# Refining a minibinder against a Thalassospira phosphatase-domain protein

The target is a tyrosine specific protein phosphatases domain-containing protein from Thalassospira, and the binder is a helical minibinder of 76 residues.

Target sequence: MYIRAILPVTNGQKTGIIQMAVPGYDVDECGHLTMDFGRCQAALAELKRLHVRHYVCLTTLSEIGPEETGDIRDLVTRQGIKSHHLPIEDYAKPDGNFLSAWRKVSPQLQACLDAGDGVALQCLAGYGRSGTVAALLLIERGMAPDIAIETVKRISGESIESSVQLDFLLSRSAL

Starting binder: DRDEELIERYRSLARQIKQDPAVRRAYARDRDAFREQLEEVERLHEEGIISARAYRVLKRYLRFMKLKLIEYRRAQ

The target site combines a strand-and-loop segment from V27 to L33, loops bearing Y91, L124, A125 and Y127, and many charged residues. E29, E63, D90, E158 and E161 are acidic, while R4 and R129 are basic.

All structures and binding outcomes here are computed, not measured. Each step changes the current lead, the best design so far, beginning with a binder that the prediction cannot place reliably on the target.

## Step 1: L67W and R74L

With L67W and R74L in helix 4, predicted binding is essentially unchanged. A larger aromatic side chain and a swap of charge for hydrocarbon leave the binder without a dependable placement, so there are no contacts to interpret. Neither change is kept.

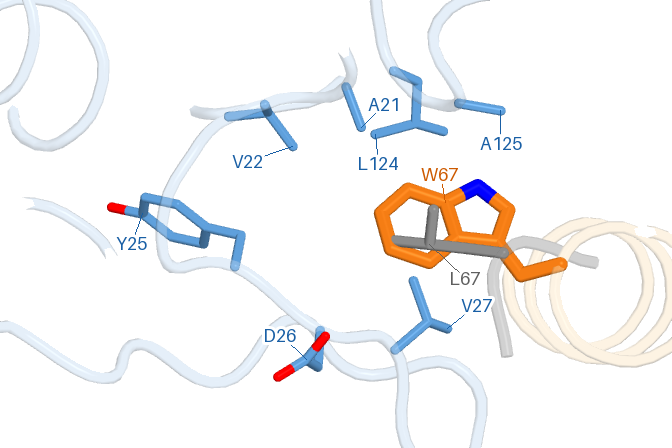
L67W is shown near target V27, L124 and A125, with the old side chain gray, the new one orange and target residues blue. Throughout, dashed lines are the polar contacts of just the one model drawn; the text follows the consensus of the predictions, so the two can differ.

## Step 2: L38Y

L38Y, in helix 3, outperforms the starting binder in silico and becomes the current lead. The binder now has a defined position, where Y38 hydrogen-bonds to target D90 and rests against target Y91. Tyrosine offers both a ring and a hydroxyl, which plausibly suits this aromatic and acidic loop better than leucine does.

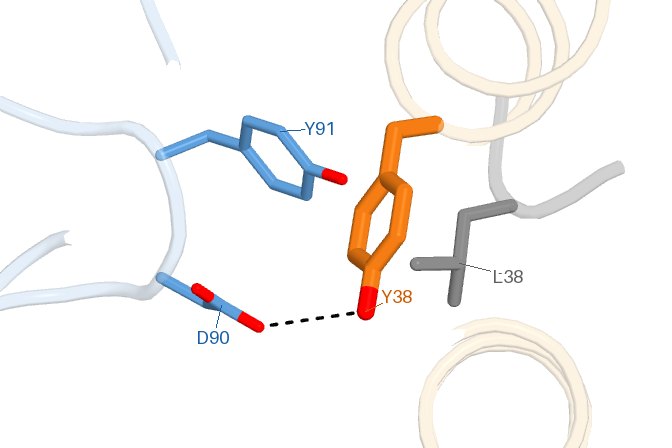
L38Y is shown beside target D90 and Y91.

## Step 3: F64I and R74N

The helix 4 pair F64I and R74N comes out behind in the prediction and is dropped. In the current lead, F64 lies across target V27, D28 and E29, while R74 hydrogen-bonds to target Y127 despite the like charge of target R4 nearby. The variant has no reliable placement. Losing either the broad ring or arginine's reach could be responsible.

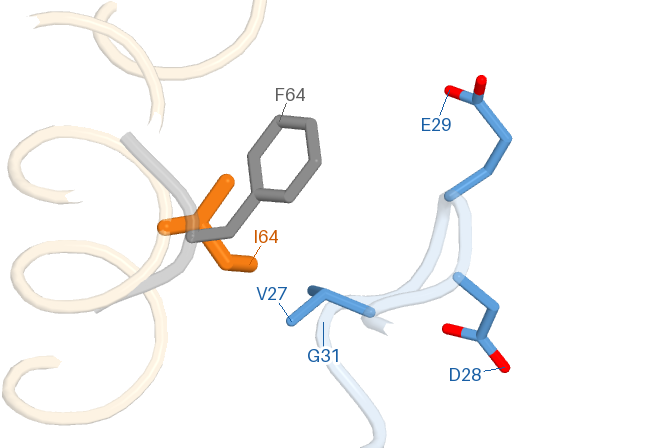
F64I is shown with target V27, D28 and E29.

## Step 4: F64L and K66R

Together, F64L and K66R in helix 4 are predicted to diminish binding, so the current lead stands. Binder K66 forms salt bridges with target D90 and E161 and leans on target Y91, but the variant's placement is uncertain. Both swaps look conservative, yet leucine lacks the flat face of F64, and arginine's wider tip may fit poorly between the acids.

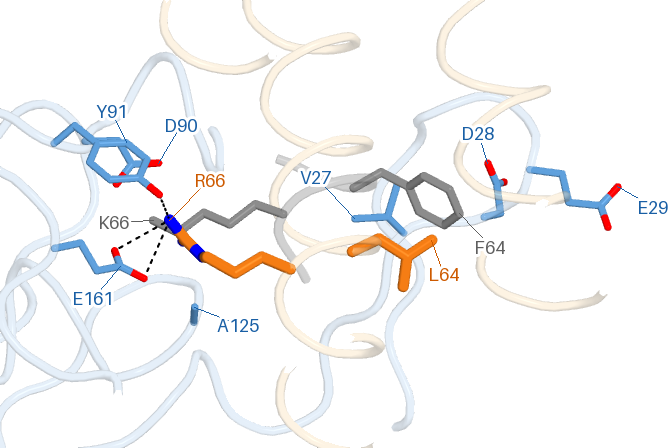
K66R and F64L are shown with target V27, D28, E29, D90, Y91 and E161.

## Step 5: L67D

L67D, in helix 4, weakens the modelled interaction and is discarded. Binder L67 sits against target V27, L124 and A125, whereas the aspartate variant has no well-defined position. The likely reason is the cost of stripping water from a charge to press it against a nonpolar patch.

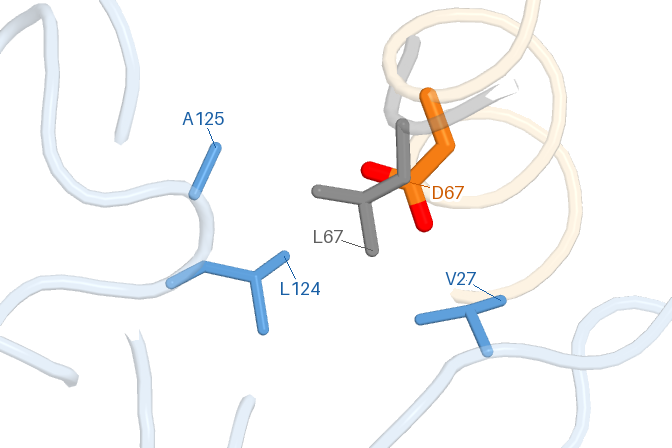
L67D is shown with target V27, L124 and A125.

## Step 6: Y10F

Y10F, in helix 1, leaves predicted binding about level and is not adopted. Neither ring makes lasting contact with the target, which probably explains why the hydroxyl matters little. A new contact between binder R60 and target H32 brings no evident benefit.

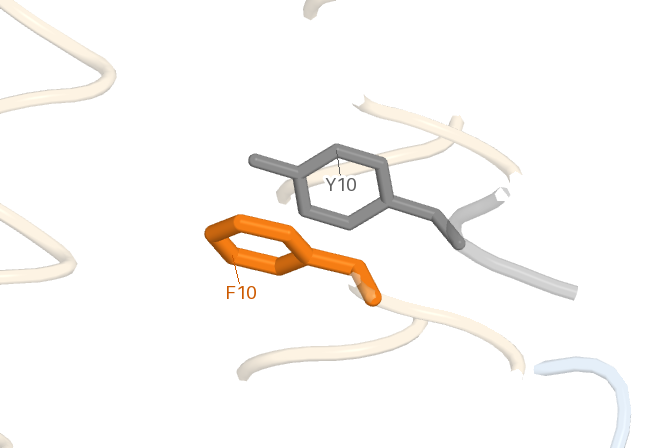
Y10F is shown with no target residue close enough to draw.

## Step 7: Y61V and K68T

With Y61V and K68T in helix 4, the modelled interaction gets far stronger, and both enter the current lead. Binder Y61 touches target E29 and C30, while the smaller V61 touches only C30. Position 68 has no stable target contact before or after.

On helix 1, binder R11 now meets target C30 and hydrogen-bonds to its backbone, and binder A14 settles against target E29. Binder K18 loses its packing against E29, and binder Y38 its hydrogen bond to target D90. Removing the bulky ring may let helix 1 approach, although the two changes are not tested separately.

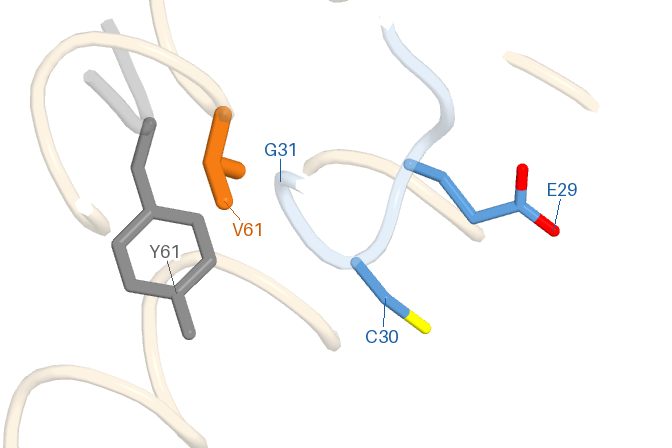
Y61V is shown beside target E29, C30 and G31.

## Step 8: I70A and R74Q

Predicted binding is greatly reduced by I70A and R74Q in helix 4, and neither is kept. Binder I70 contacts target Y127 and E158, whereas A70 meets target A125 as the binder shifts. Position 74 trades its hydrogen bond to target Y127 for bonds to target R4 and the I3 backbone. Binder R31 and R63 gain contacts, but R11 and A14 lose theirs, so the new interactions apparently fail to repay what the shift costs.

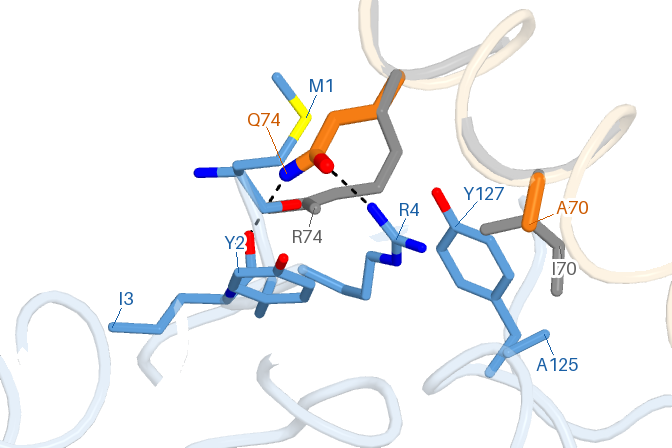
R74Q and I70A are shown near target I3, R4, A125 and Y127, with the old binder laid onto the new pose.

## Step 9: K18N and R74Y

Combining K18N in helix 1 with R74Y in helix 4 underperforms by a wide margin in silico, leaving the current lead in place. The salt bridge from binder K18 to target E29 becomes a hydrogen bond. Binder Y74 only grazes target R4 and Y127, without arginine's hydrogen bond. Either loss could matter, and both changes remove positive charge near a largely acidic site.

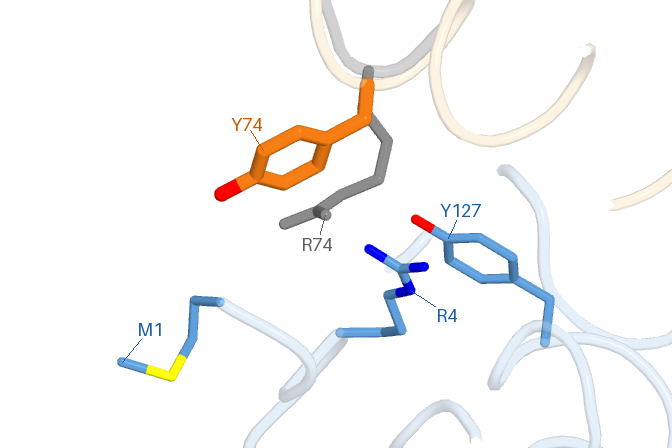
R74Y is shown near target M1, R4 and Y127, with the old binder laid onto the new pose.

## Step 10: L67F and I70A

L67F with I70A, both in helix 4, comes out far behind in the prediction and is set aside. Binder L67 contacts target A125 in the current lead, while F67 reaches target V22, V27 and L124. Binder A70 merely brushes target R4 and A125. The binder shifts, gaining contacts through F34 and R63 but again losing those of R11 and A14. The larger ring may force this movement, perhaps helped by the smaller residue at 70.

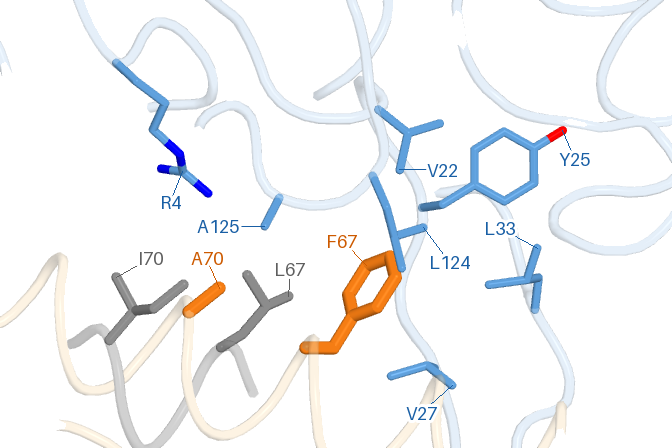
L67F and I70A are shown with target R4, V22, V27, L124 and A125.

## Step 11: K59R and R63L

K59R and R63L in helix 4 are predicted to boost binding, and both join the current lead. Where binder K59 only skims target S62 and E63, R59 forms salt bridges with target E63 and D90, though it also nears the positive target R129. Binder L63 extends the contact at its position from target L124 alone to V27, L124 and A125. Both appear well matched, with charge facing acids and hydrocarbon facing the nonpolar patch, so neither can take sole credit.

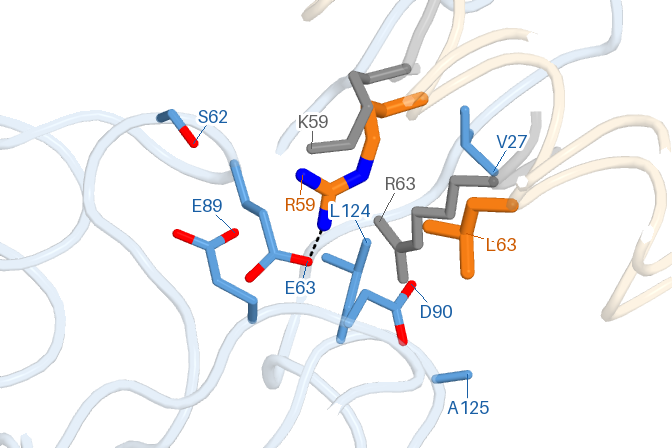
R63L and K59R are shown with target V27, E63, D90, L124 and A125.

## Step 12: R60A

R60A, in helix 4, makes no appreciable difference to predicted binding, so R60 stays. Alanine touches target G31 and L33 just as arginine does, suggesting that this contact needs neither length nor charge.

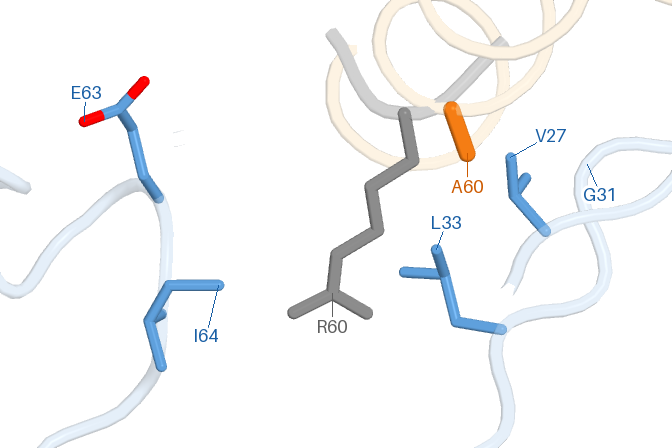
R60A is shown near target G31 and L33.

## Step 13: L67G and R73E

The modelled interaction gets much weaker with L67G and R73E in helix 4, and both are rejected. Glycine gives up the contact with target A125 and may also destabilize the helix. At binder position 73, a salt bridge to target E158 gives way to neighbouring negative charges. Either could explain the loss, which a new contact between binder R15 and target E29 and the separation of binder R59 from target R129 do not offset.

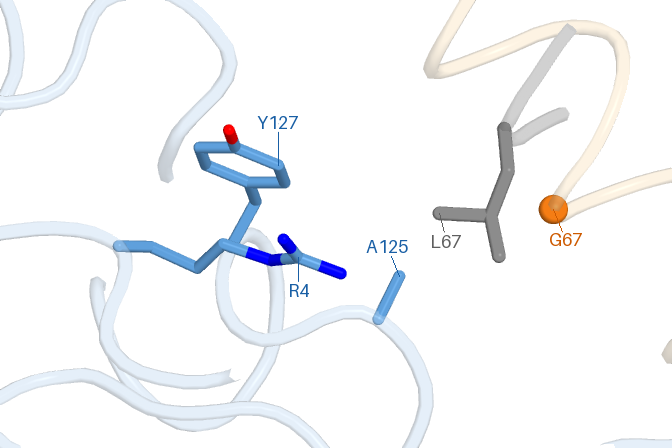
L67G is shown with target R4, A125 and Y127.

## Step 14: I70A

On its own, I70A in helix 4 leaves predicted binding about unchanged and is not carried forward. Alanine still contacts target Y127 and E158. This points toward R74Q and L67F as the sources of the losses in steps 8 and 10, though those steps start from an earlier lead and changes can interact.

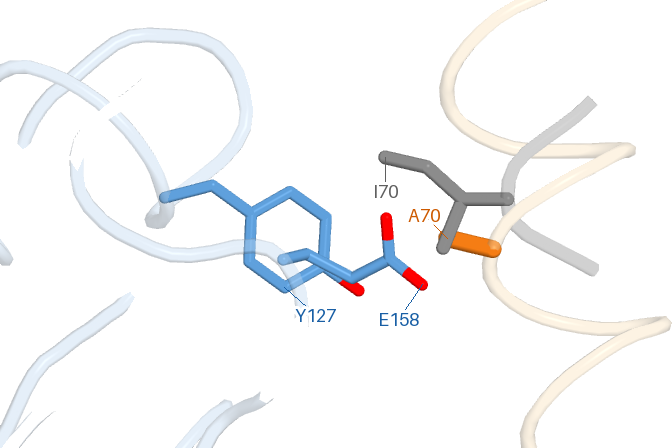
I70A is shown beside target Y127 and E158.

## Step 15: R60Q and R73Y

The variant carrying R60Q and R73Y in helix 4 underperforms in silico and is dropped. Binder Q60 still meets target G31 and L33, and binder R15 gains contact with target E29. Binder Y73, however, loses the salt bridge to target E158 and finds no lasting partner. Since position 60 tolerates alanine, the missing bridge is the likelier cause.

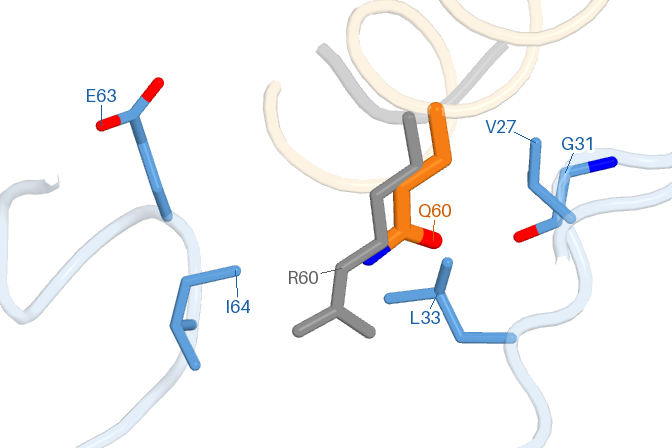
R60Q is shown near target G31 and L33.

## The final design and what the target favors

The best design is the lead from step 11, carrying L38Y, K59R, Y61V, R63L and K68T. Its interface is confidently modelled, and its predicted binding is far better than at the start.

Final binder: DRDEELIERYRSLARQIKQDPAVRRAYARDRDAFREQYEEVERLHEEGIISARAYRVLRRVLLFMKLTLIEYRRAQ

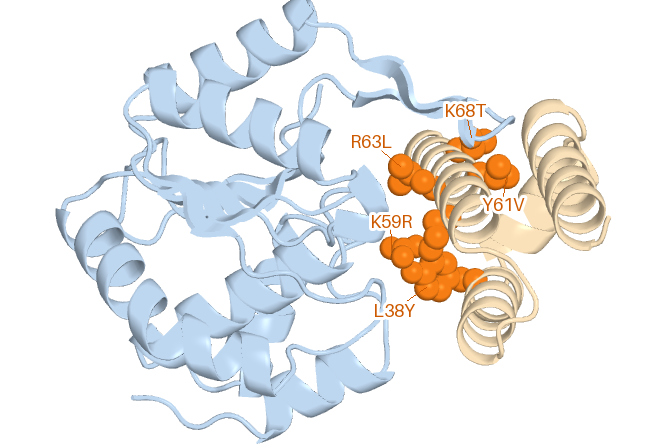
The final complex is shown with the target pale blue, the binder pale orange and the side chains that differ from the start as orange spheres.

The predictions favor a nonpolar face on binder helix 4, with L63 and L67 on the target patch of V27, L124 and A125, and aromatic F64 across target V27 to E29. A compact V61, introduced together with T68, accompanies the contacts of binder R11 and A14 with target C30 and E29. Tyrosine at binder position 38, against target D90 and Y91, is the only change predicted to help on its own.

Around this core, the predictions favor positive binder side chains facing target acids: K18 with E29, R59 with E63 and D90, K66 with D90 and E161, and R31 and R73 with E158. Binder positions 60 and 70 each tolerate alanine.

The clearest thing to avoid is an acid at binder position 67. On the less direct evidence of paired changes, the predictions also disfavor glycine or phenylalanine there, loss of the ring at 64, and replacement of K18, K66, R73 or R74, although R74 is not among the final interface contacts.